The target is the ESX secretion-associated protein EspG from Nocardia.

Target sequence: MNRTWRFTDIEFFVLWDSLREGPLPPPLVFTSRTPLHDDFVRELVETQDALRSRVDSSFDEVLEVLLHPDIKIVVDGWDGADADDPKRCVRQYAARRGDRGYVVTQLPGETIWHSGGFVITETEAIALADAVVAALPEAEPGRQSGIVLADADGGDELDYSYGRSAVADSFEESAPGRAARFLRAPAVTIGTIAVVQGWSRFGPRGIVRREIGWRDIEDDGRYAIAPDTSSAVVGVTPDRLRTMINTEIAVVVGAIKDERI

Starting nanobody, numbered sequentially along the chain: QWQLVESGGGLVQAGGSLRLSCTASGFIYFFHVSGWYRQTAGNEREWVAFIDVDGDTNYADSVEGRFTISRDNAKNTVYLQMNSLKPEDTAVYYCAAALGGPSSLRRKKYWGQGTPVTVSS

A model of the two together, with the target as the first chain:
């Protein structure tokens, strides 16, 4: 049985902040429920003191992998009808290094800015995709076929205002009306699964990032879209989604190996 | 309840410098991506720069080399240092921020009120 840890929002924030000032890693969020700054500072100190008795030095190894992974997987999903509704938010930060891996799952809070707590699950590095998929909400595979989305970009530019993901760029109406109807279909969840190189000897511009788009279509099921410009939208079982994620992990592993040469 | 508050705009002569600030007020919270946009009269807002949680930055071609974005997490503040200003940089500058990864930014951004910058020739 793999180890599991459970923390409140402020407990995990304190653990993370003690090693790296600033925000939690995307897609994880923390917002204080304590309105006065001096009270919040006291709460941080009290939380840190309480954690000393619960968390031994073996957890430092977990935090080291989370801070400095070779490969990370970022899962960011939101309600297709109302992106501000926290109930269907899906947020995971998964990391591996060497033979160890961890998946941090955020529990929904009262808003999309708040966390209901964090669950960390240990896994073998080779099973990271399995653990990520196991932590997703259950969904049937989508039943439609023959949906092909046009994609005008290769995913090379980083422009948050312009829509640079394969999912966003695939919304062109020039494809058959089937693609347009798919993108307008009511979705329970819309999201991305990004496989990201942890660091690069060439700096931030050397980081390889591979995105899989996903949608859970109401009264239908789960679909995924690989980062290929010619990839079809495919209905996915858990097995198929694991295979898609592992394919992208292999691309990132190849990039890491190429840097060594 | 909370808001992004810009400051630092104003009138400056060509070749001059300004430093814009954007601070999140209200609650203590953390955005994963922060950036600057600008808008001239009659045009859509155009992207200028962004910075993510890891400190990675990117710039529009029109400002690269002249503008620098930076972040002070302790103050929950993002800065835009604007050097070698030109009359075409005249615009209202807006701070923007988001939670989550890049796809979340395209779906949901949170905006400040804007701070005007005028660069005289």
């Amino acid at each position: 049985m793999n180890r599991t840890w459970r923390f409140t929002d402020i407990e995990f924030f304190v653990l993370w902040d003690s090693l790296r000032e600033g925000p939690l890693p995307p897609p994880l969020v923390f917002t204080s429920r304590t309105p006065l700054h001096d009270d919040f500072v006291r709460e941080l100190v009290e939380t840190q003191d309480a954690l000393r008795s619960r968390v031994d030095s073996s957890f430092d190894e977990v935090l080291e992998v989370l801070l400095h992974p070779d490969i990370k997987i970022v899962v960011d999903g939101w309600d297709g009808a109302d992106a501000d509704d926290p109930k269907r938010c899906v947020r995971q930060y998964a990391a591996r290094r060497g033979d160890r891996g961890y998946v941090v799952t955020q529990l929904p809070g009262e808003t999309i800015w708040h966390s209901g707590g964090f669950v960390i699950t240990e896994t073998e590095a080779i099973a990271l995709a399995d653990a990520v998929v196991a932590a997703l909400p259950e969904a049937e595979p989508g039943r439609q076929s023959g949906i092909v989305l046009a994609d005008a970009d290769g995913g090379d530019e980083l422009d948050y205002s312009y829509g640079r993901s394969a999912v966003a760029d695939s919304f062109e109406e020039s494809a058959p009306g089937r693609a347009a109807r798919f993108l307008r279909a009511p979705a329970v969840t819309i999201g991305t699964i990004a496989v990201v190189q942890g660091w690069s000897r060439f700096g931030p511009r050397g980081i390889v990032r591979r995105e899989i788009g996903w949608r859970d279509i109401e009264d239908d099921g789960r679909y995924a879209i690989a980062p290929d410009t010619s990839s079809a939208v495919v209905g996915v079982t858990p097995d198929r989604l694991r295979t898609m994620i592992n394919t992208e992990i292999a691309v990132v592993v190849g990039a890491i190996k190429d840097e060594r040469i | 309840q909370w808001q992004l508050v810009e400051s630092g705009g104003g009138l400056v002569q060509a070749g001059g410098s300004l430093r814009l600030s954007c601070t999140a007020s209200g609650f203590i919270y953390f955005f994963h991506v922060s950036g600057w946009y600008r808008q001239t009269a009659g045009n859509e807002r155009e992207w200028v720069a962004f910075i993510d949680v890891d400190g990675d930055t990117n710039y529009a071609d029109s400002v690269e080399g002249r503008f620098t974005i930076s972040r002070d997490n302790a103050k929950n503040t993002v800065y835009l240092q604007m050097n070698s200003l030109k009359p075409e940089d005249t615009a209202v500058y807006y701070c923007a921020a988001a939670l989550g990864g890049p796809s979340s930014l395209r779906r949901k951004k949170y905006w400040g009120q804007g701070t005007p910058v005028t660069v005289s020739s």

All structures and outcomes here are computed predictions, and none has been tested by experiment.

## Candidate 1: CDR3

If P102R/S103G/K108P is introduced, the predicted verdict for binding is impairment. In the starting design, binder P102 makes no steady contact, S103 grazes target E211, and K108 forms a salt bridge with target D84. Proline cannot keep that bridge, a plausible cost, but the variant cannot be placed reliably, so its contacts are unknown.

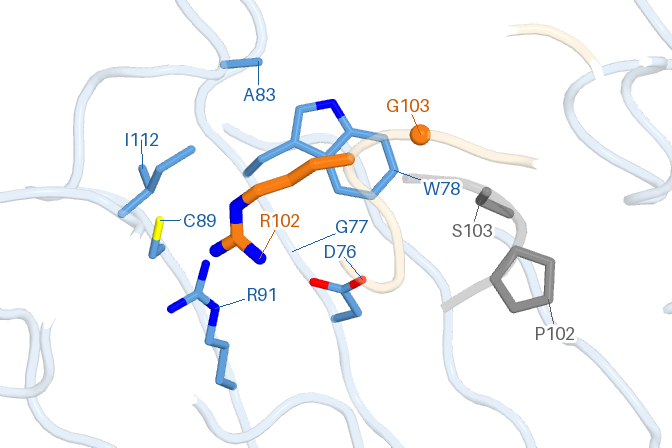
P102R/S103G laid onto the earlier pose near target D76, W78 and R91, with old side chains gray, new ones orange and target residues blue. Dashes in these pictures mark polar contacts in a single prediction; only those that persist from model to model count as bonds in the text.

## Candidate 2: CDR1 and CDR2

I28T/V53F on the binder sends predicted binding up, and this becomes the running best. Binder V53 rested on target P23 and P26; the larger F53 covers P23 through P26 and reaches R20. Aromatic rings generally sit well against prolines. Binder T28 gives up isoleucine's contacts with target S32 and F40, but the pose shifts and binder D52 gains a salt bridge to target R209. Either mutation could be responsible.

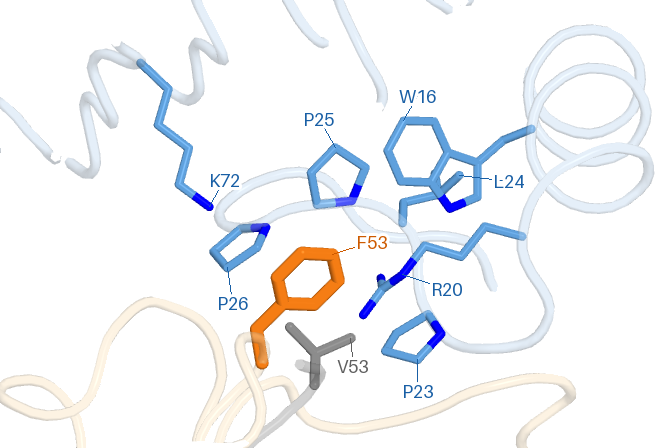
V53F beside target R20 and P23 through P26.

## Candidate 3: Two basic residues

For R107V/K108N, the predicted direction of binding is downward. Binder R107 and K108 paired with target D76 and D84. Their neutral replacements still touch target W78 but form neither salt bridge, which suggests this acidic patch wants positive partners. In the shifted pose, binder D52 and D54 also lose target R209.

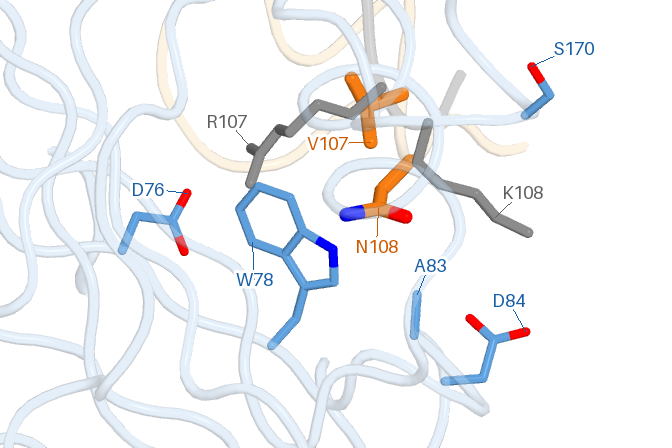
R107V/K108N near target D76, W78 and D84.

## Candidate 4: Positions 28, 32 and 109

It would seem that T28Y/H32W/K109L leaves predicted affinity far lower. Binder H32 hydrogen-bonded to the target backbone at L24 and L28; tryptophan lies against more residues but keeps only the L28 bond. Binder Y28 reaches target F40, and position 109 makes no steady contact either way. The added bulk may drive the accompanying shift, which separates CDR2 from target I207 and R209.

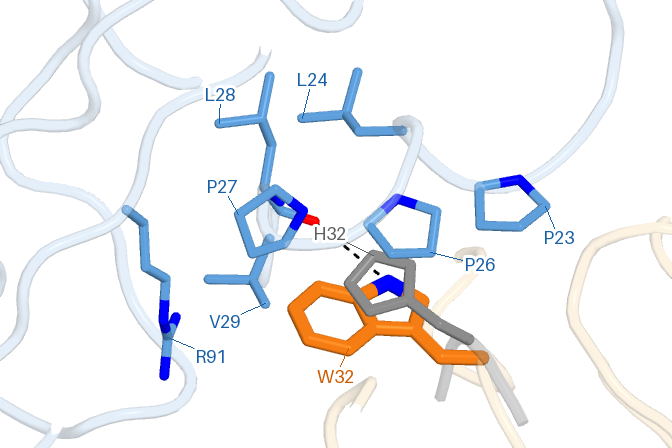
H32W among target L24, P26, P27, L28 and V29.

## Candidate 5: Positions 54 and 106

For this binder, D54S/R106Y is predicted to hinder binding. Binder D54 bridged target K72 and R209 and lay against I207, whereas serine merely brushes target R20. Binder R106 had only a glancing contact with target E211 to lose, so removing the aspartate is the likelier cause.

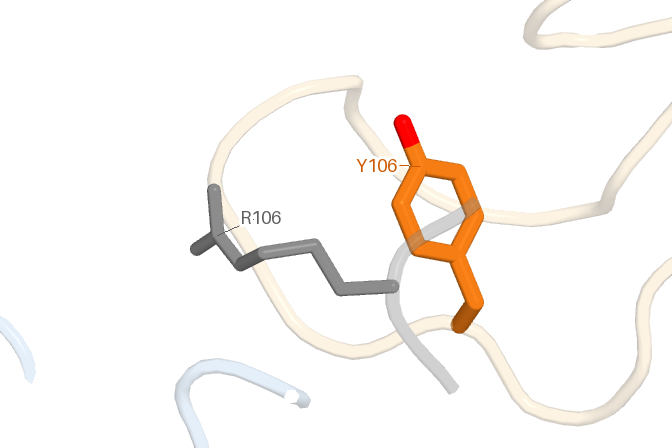
R106Y, with the old binder laid onto the new pose and no target residue close enough to draw.

## Candidate 6: Across the loops

If F30G/N58D/P102R is introduced, binding is expected to improve, and all three mutations join the running best. Binder position 30 touches the target only lightly before and after, and D58 loses a faint contact with target R205. Binder R102 settles against target R209, while framework N73 gains target P23. Arginines can stack despite their like charges, but these contacts do not clearly explain the gain.

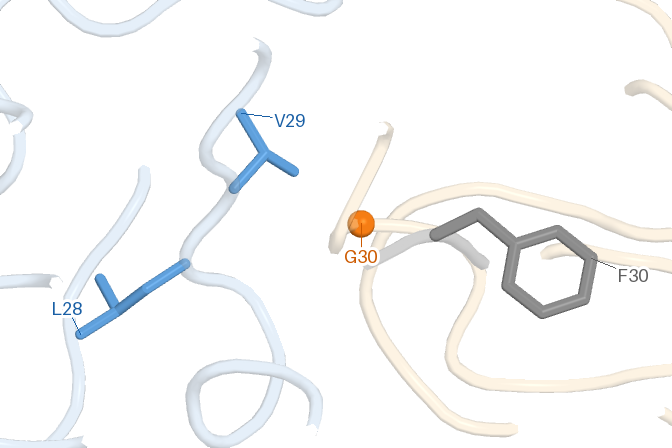
F30G beside target L28 and V29.

## Candidate 7: Positions 57 and 102

T57A/R102P takes modelled binding far below the running best. Binder A57 lacks the backbone hydrogen bond that T57 made to target R205. Proline at 102 contacts target V74, A194 and R209, yet its neighbor G101 loses a backbone bond to target D76, and binder F27 loses one to target S32. Proline may constrain CDR3 unfavorably, though its effect is not isolated.

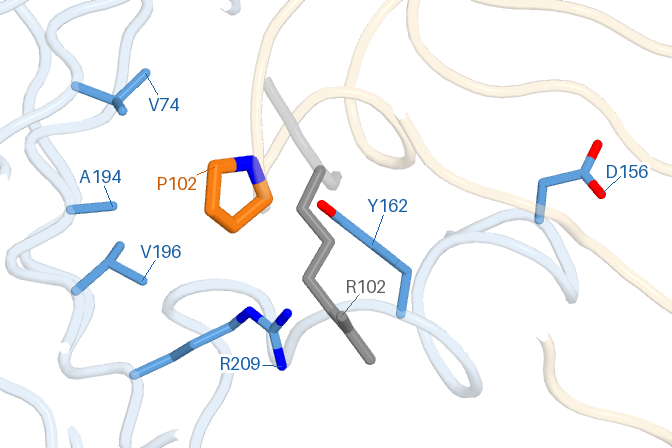
R102P near target V74, A194 and R209.

## Candidate 8: Positions 28, 30 and 52

With T28S/G30Y/D52E, computed binding heads steeply downward, and no reliable placement emerges. Binder T28 and G30 only skimmed the target, while D52 paired with target R209. Tyrosine might crowd CDR1, or the longer glutamate might misplace the charge, but both ideas are conjecture.

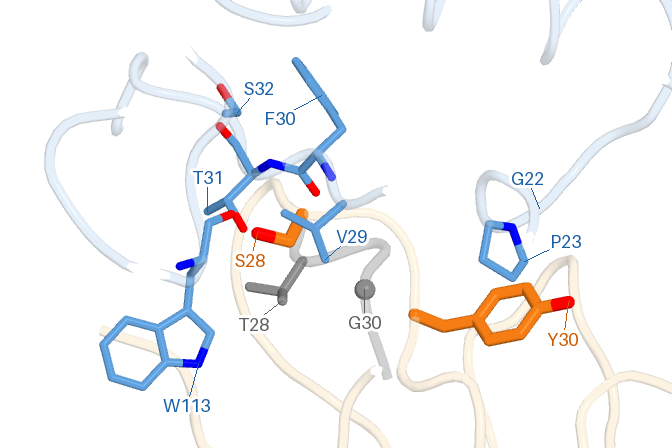
T28S/G30Y laid onto the earlier pose near target V29, F30, T31 and W113.

## Candidate 9: Positions 50 and 107

F50K/R107Y appears to leave predicted affinity much lower. Binder Y107 still lies against target W78 but cannot replace arginine's salt bridge to target D76, which also loses its bond to binder G101. Position 50 has no steady contact in either form. As in candidate 3, the lost charge at 107 is a suspect, although K50 could disturb the nanobody itself.

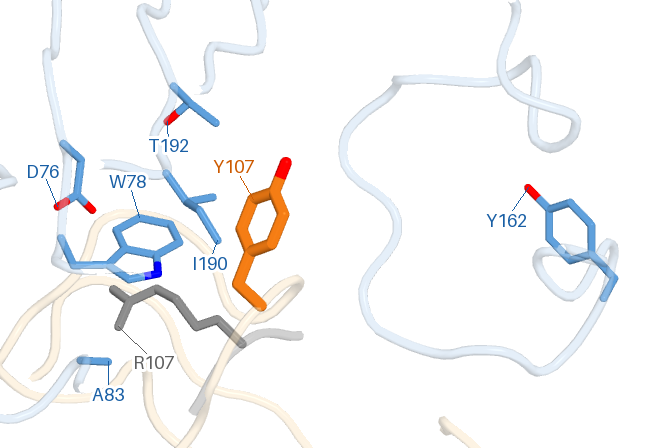
R107Y beside target D76 and W78.

## Candidate 10: Positions 27 and 99

In this nanobody, F27Y/L99D hinders modelled binding. Binder F27 nestled among target S32, H37 and F40; tyrosine hydrogen-bonds to H37 but lets go of the others. Binder D99 gains a salt bridge to target R91 and keeps W113, while losing I112. The new polar bonds apparently do not repay the lost packing and backbone bonds.

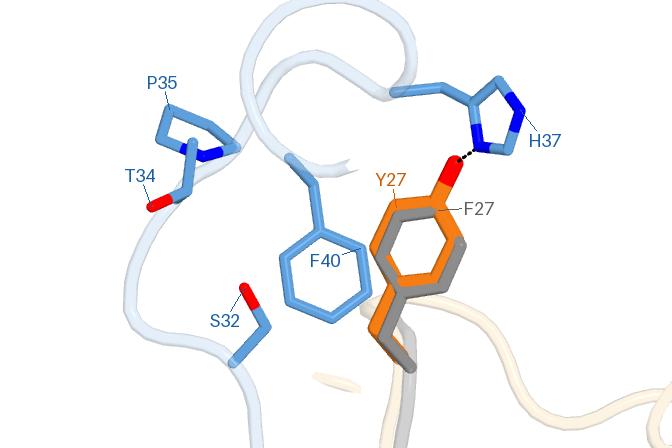
F27Y near target S32, H37 and F40.

## Candidate 11: Positions 53 and 108

If F53V/K108H is introduced, the predicted verdict is severe impairment. Of the target stretch that phenylalanine covered, valine keeps only P26. Binder H108 contacts target A83, D84 and I112, but a hydrogen bond replaces the salt bridge to D84. CDR2 also loses contacts with target P204, I207 and R209, so the damage may be spread across both loops.

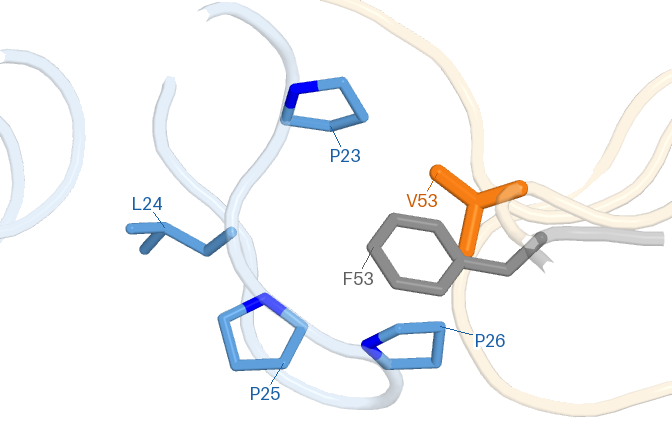
F53V against target P23 through P26.

## Candidate 12: Positions 53, 57 and 105

F53V/T57A/L105F leaves predicted binding about level with the running best, and is not carried forward. Binder V53 again keeps only target P26, A57 retains the backbone bond to target R205, and position 105 stays out of steady contact. Binder S103 switches from target E211 to T192, perhaps compensating. Neither F53 nor T57 seems indispensable, which points suspicion toward R102P in candidate 7.

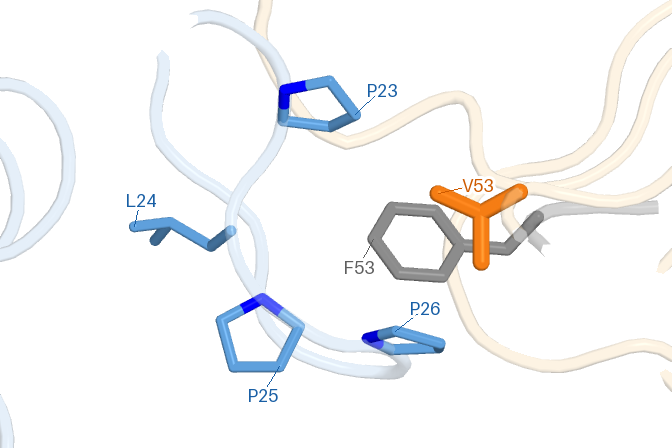
F53V with target P23, L24, P25 and P26.

## Candidate 13: Positions 27, 56 and 102

For F27H/D56S/R102Q, the expected direction of binding is sharply downward. Binder H27 keeps target S32 and H37 but loses F40. Binder Q102 still lies along target R209, but S56 cannot form aspartate's salt bridge to it. As the pose shifts, binder D52 also loses R209 and D54 loses target K72, so a weakened charge network is a plausible cause.

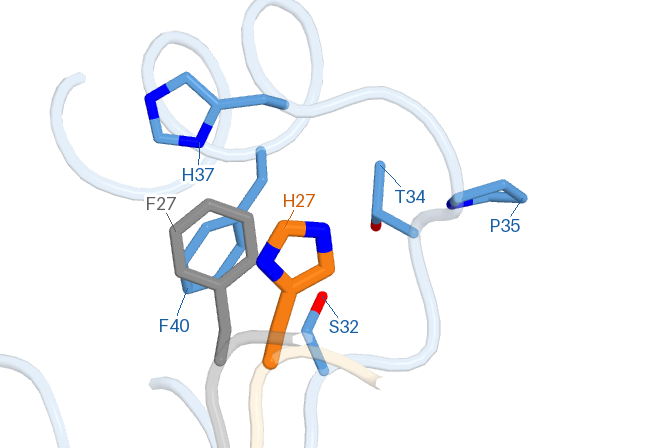
F27H beside target S32, H37 and F40.

## Candidate 14: Positions 32, 102 and 106

It would seem that H32L/R102G/R106G leaves computed affinity lower. Binder L32 loses histidine's hydrogen bonds to the target backbone and its contacts with the target prolines. Binder G102 no longer reaches target R209, and G106 just grazes target W78. Losing these holds, perhaps along with a more flexible CDR3, could explain why the pose moves and binder D52 and D54 release R209.

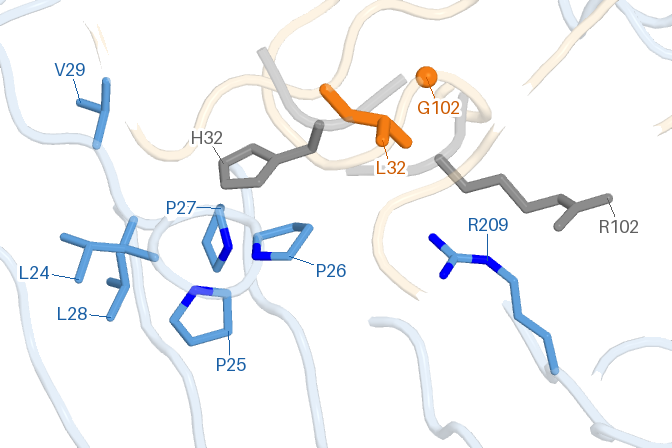
H32L/R102G with target L24 through V29 and R209.

## Candidate 15: Positions 57, 100 and 102

For this binder, T57Y/G100K/R102Q greatly hinders predicted binding, and the complex has no dependable arrangement. Binder G100 sat close to target P26, P27 and D76, where lysine may not fit. However, binder T57 and R102 contacted target R205 and R209, so blame cannot be assigned.

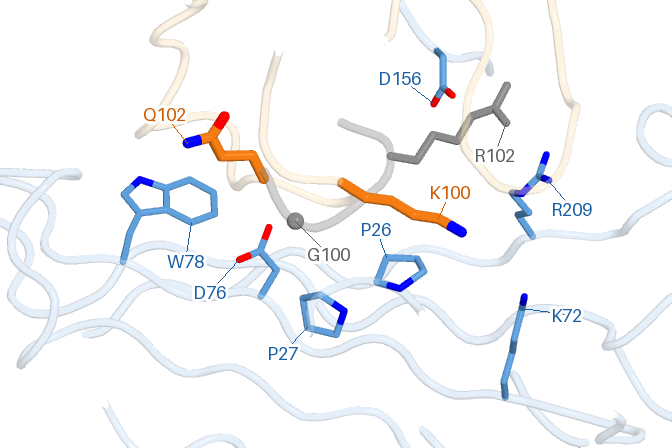
G100K/R102Q laid onto the earlier pose near target P26, P27, D76 and R209.

## Candidate 16: Positions 28, 53 and 108

If T28I/F53V/K108P is introduced, binding is expected to be badly impaired. The variant's position is too uncertain to read contacts from. Binder I28 and V53 were both present at the start, so proline, which removes the charge facing target D84, is the natural suspect. Candidate 1 shares that mutation, but neither isolates it.

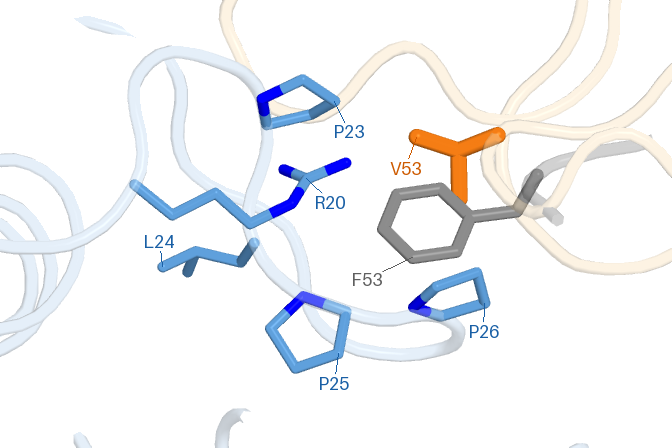
F53V near target R20 and P23 through P26.

## Candidate 17: Within CDR2

F53V/D56E puts predicted binding far below the running best. Binder V53 holds target P23 and P26 but not L24 or P25. Binder E56 only brushes target P204, and positions 52, 54 and 56 all lose their salt bridges to target R209. Since candidate 12 tolerates valine, glutamate's extra length may matter even though the charge is conserved.

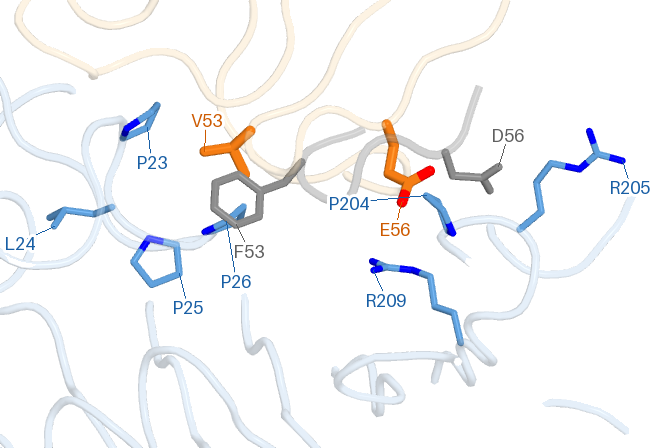
F53V/D56E with target P23, P26, P204 and R209.

## The overall best

Candidate 6 is the best design, carrying I28T/F30G/V53F/N58D/P102R. It is predicted to bind far better than the starting nanobody, with a confidently modelled interface.

Final sequence: QWQLVESGGGLVQAGGSLRLSCTASGFTYGFHVSGWYRQTAGNEREWVAFIDFDGDTDYADSVEGRFTISRDNAKNTVYLQMNSLKPEDTAVYYCAAALGGRSSLRRKKYWGQGTPVTVSS

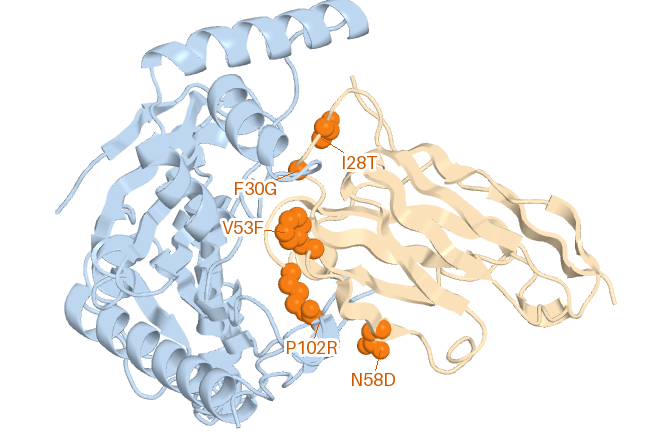
The final complex, with the target pale blue, the binder pale orange and side chains that differ from the start as orange spheres.

## What this target wants

The predictions favor two sets of complementary charges. Binder aspartates at 52, 54 and 56 gather around target R209, with D54 also reaching target K72, while binder R107 and K108 pair with target D76 and D84.

Along the target's proline-rich loop, they favor histidine at binder position 32 for its hydrogen bonds and phenylalanine at 53 for its coverage, though valine is tolerated in one combination. Binder F27 suits target H37 and F40, and binder W2, L99 and Y110 offer hydrophobic surfaces to target W113. Arginine appears preferred at binder position 102 despite the nearby positive charge.

Because every candidate combines mutations, these preferences are inferences. On that basis, the predictions argue against neutralizing or lengthening the CDR2 aspartates, removing the charges at 107 and 108, replacing H32, putting polar groups at 27 and 99, and adding bulk at G30 or G100.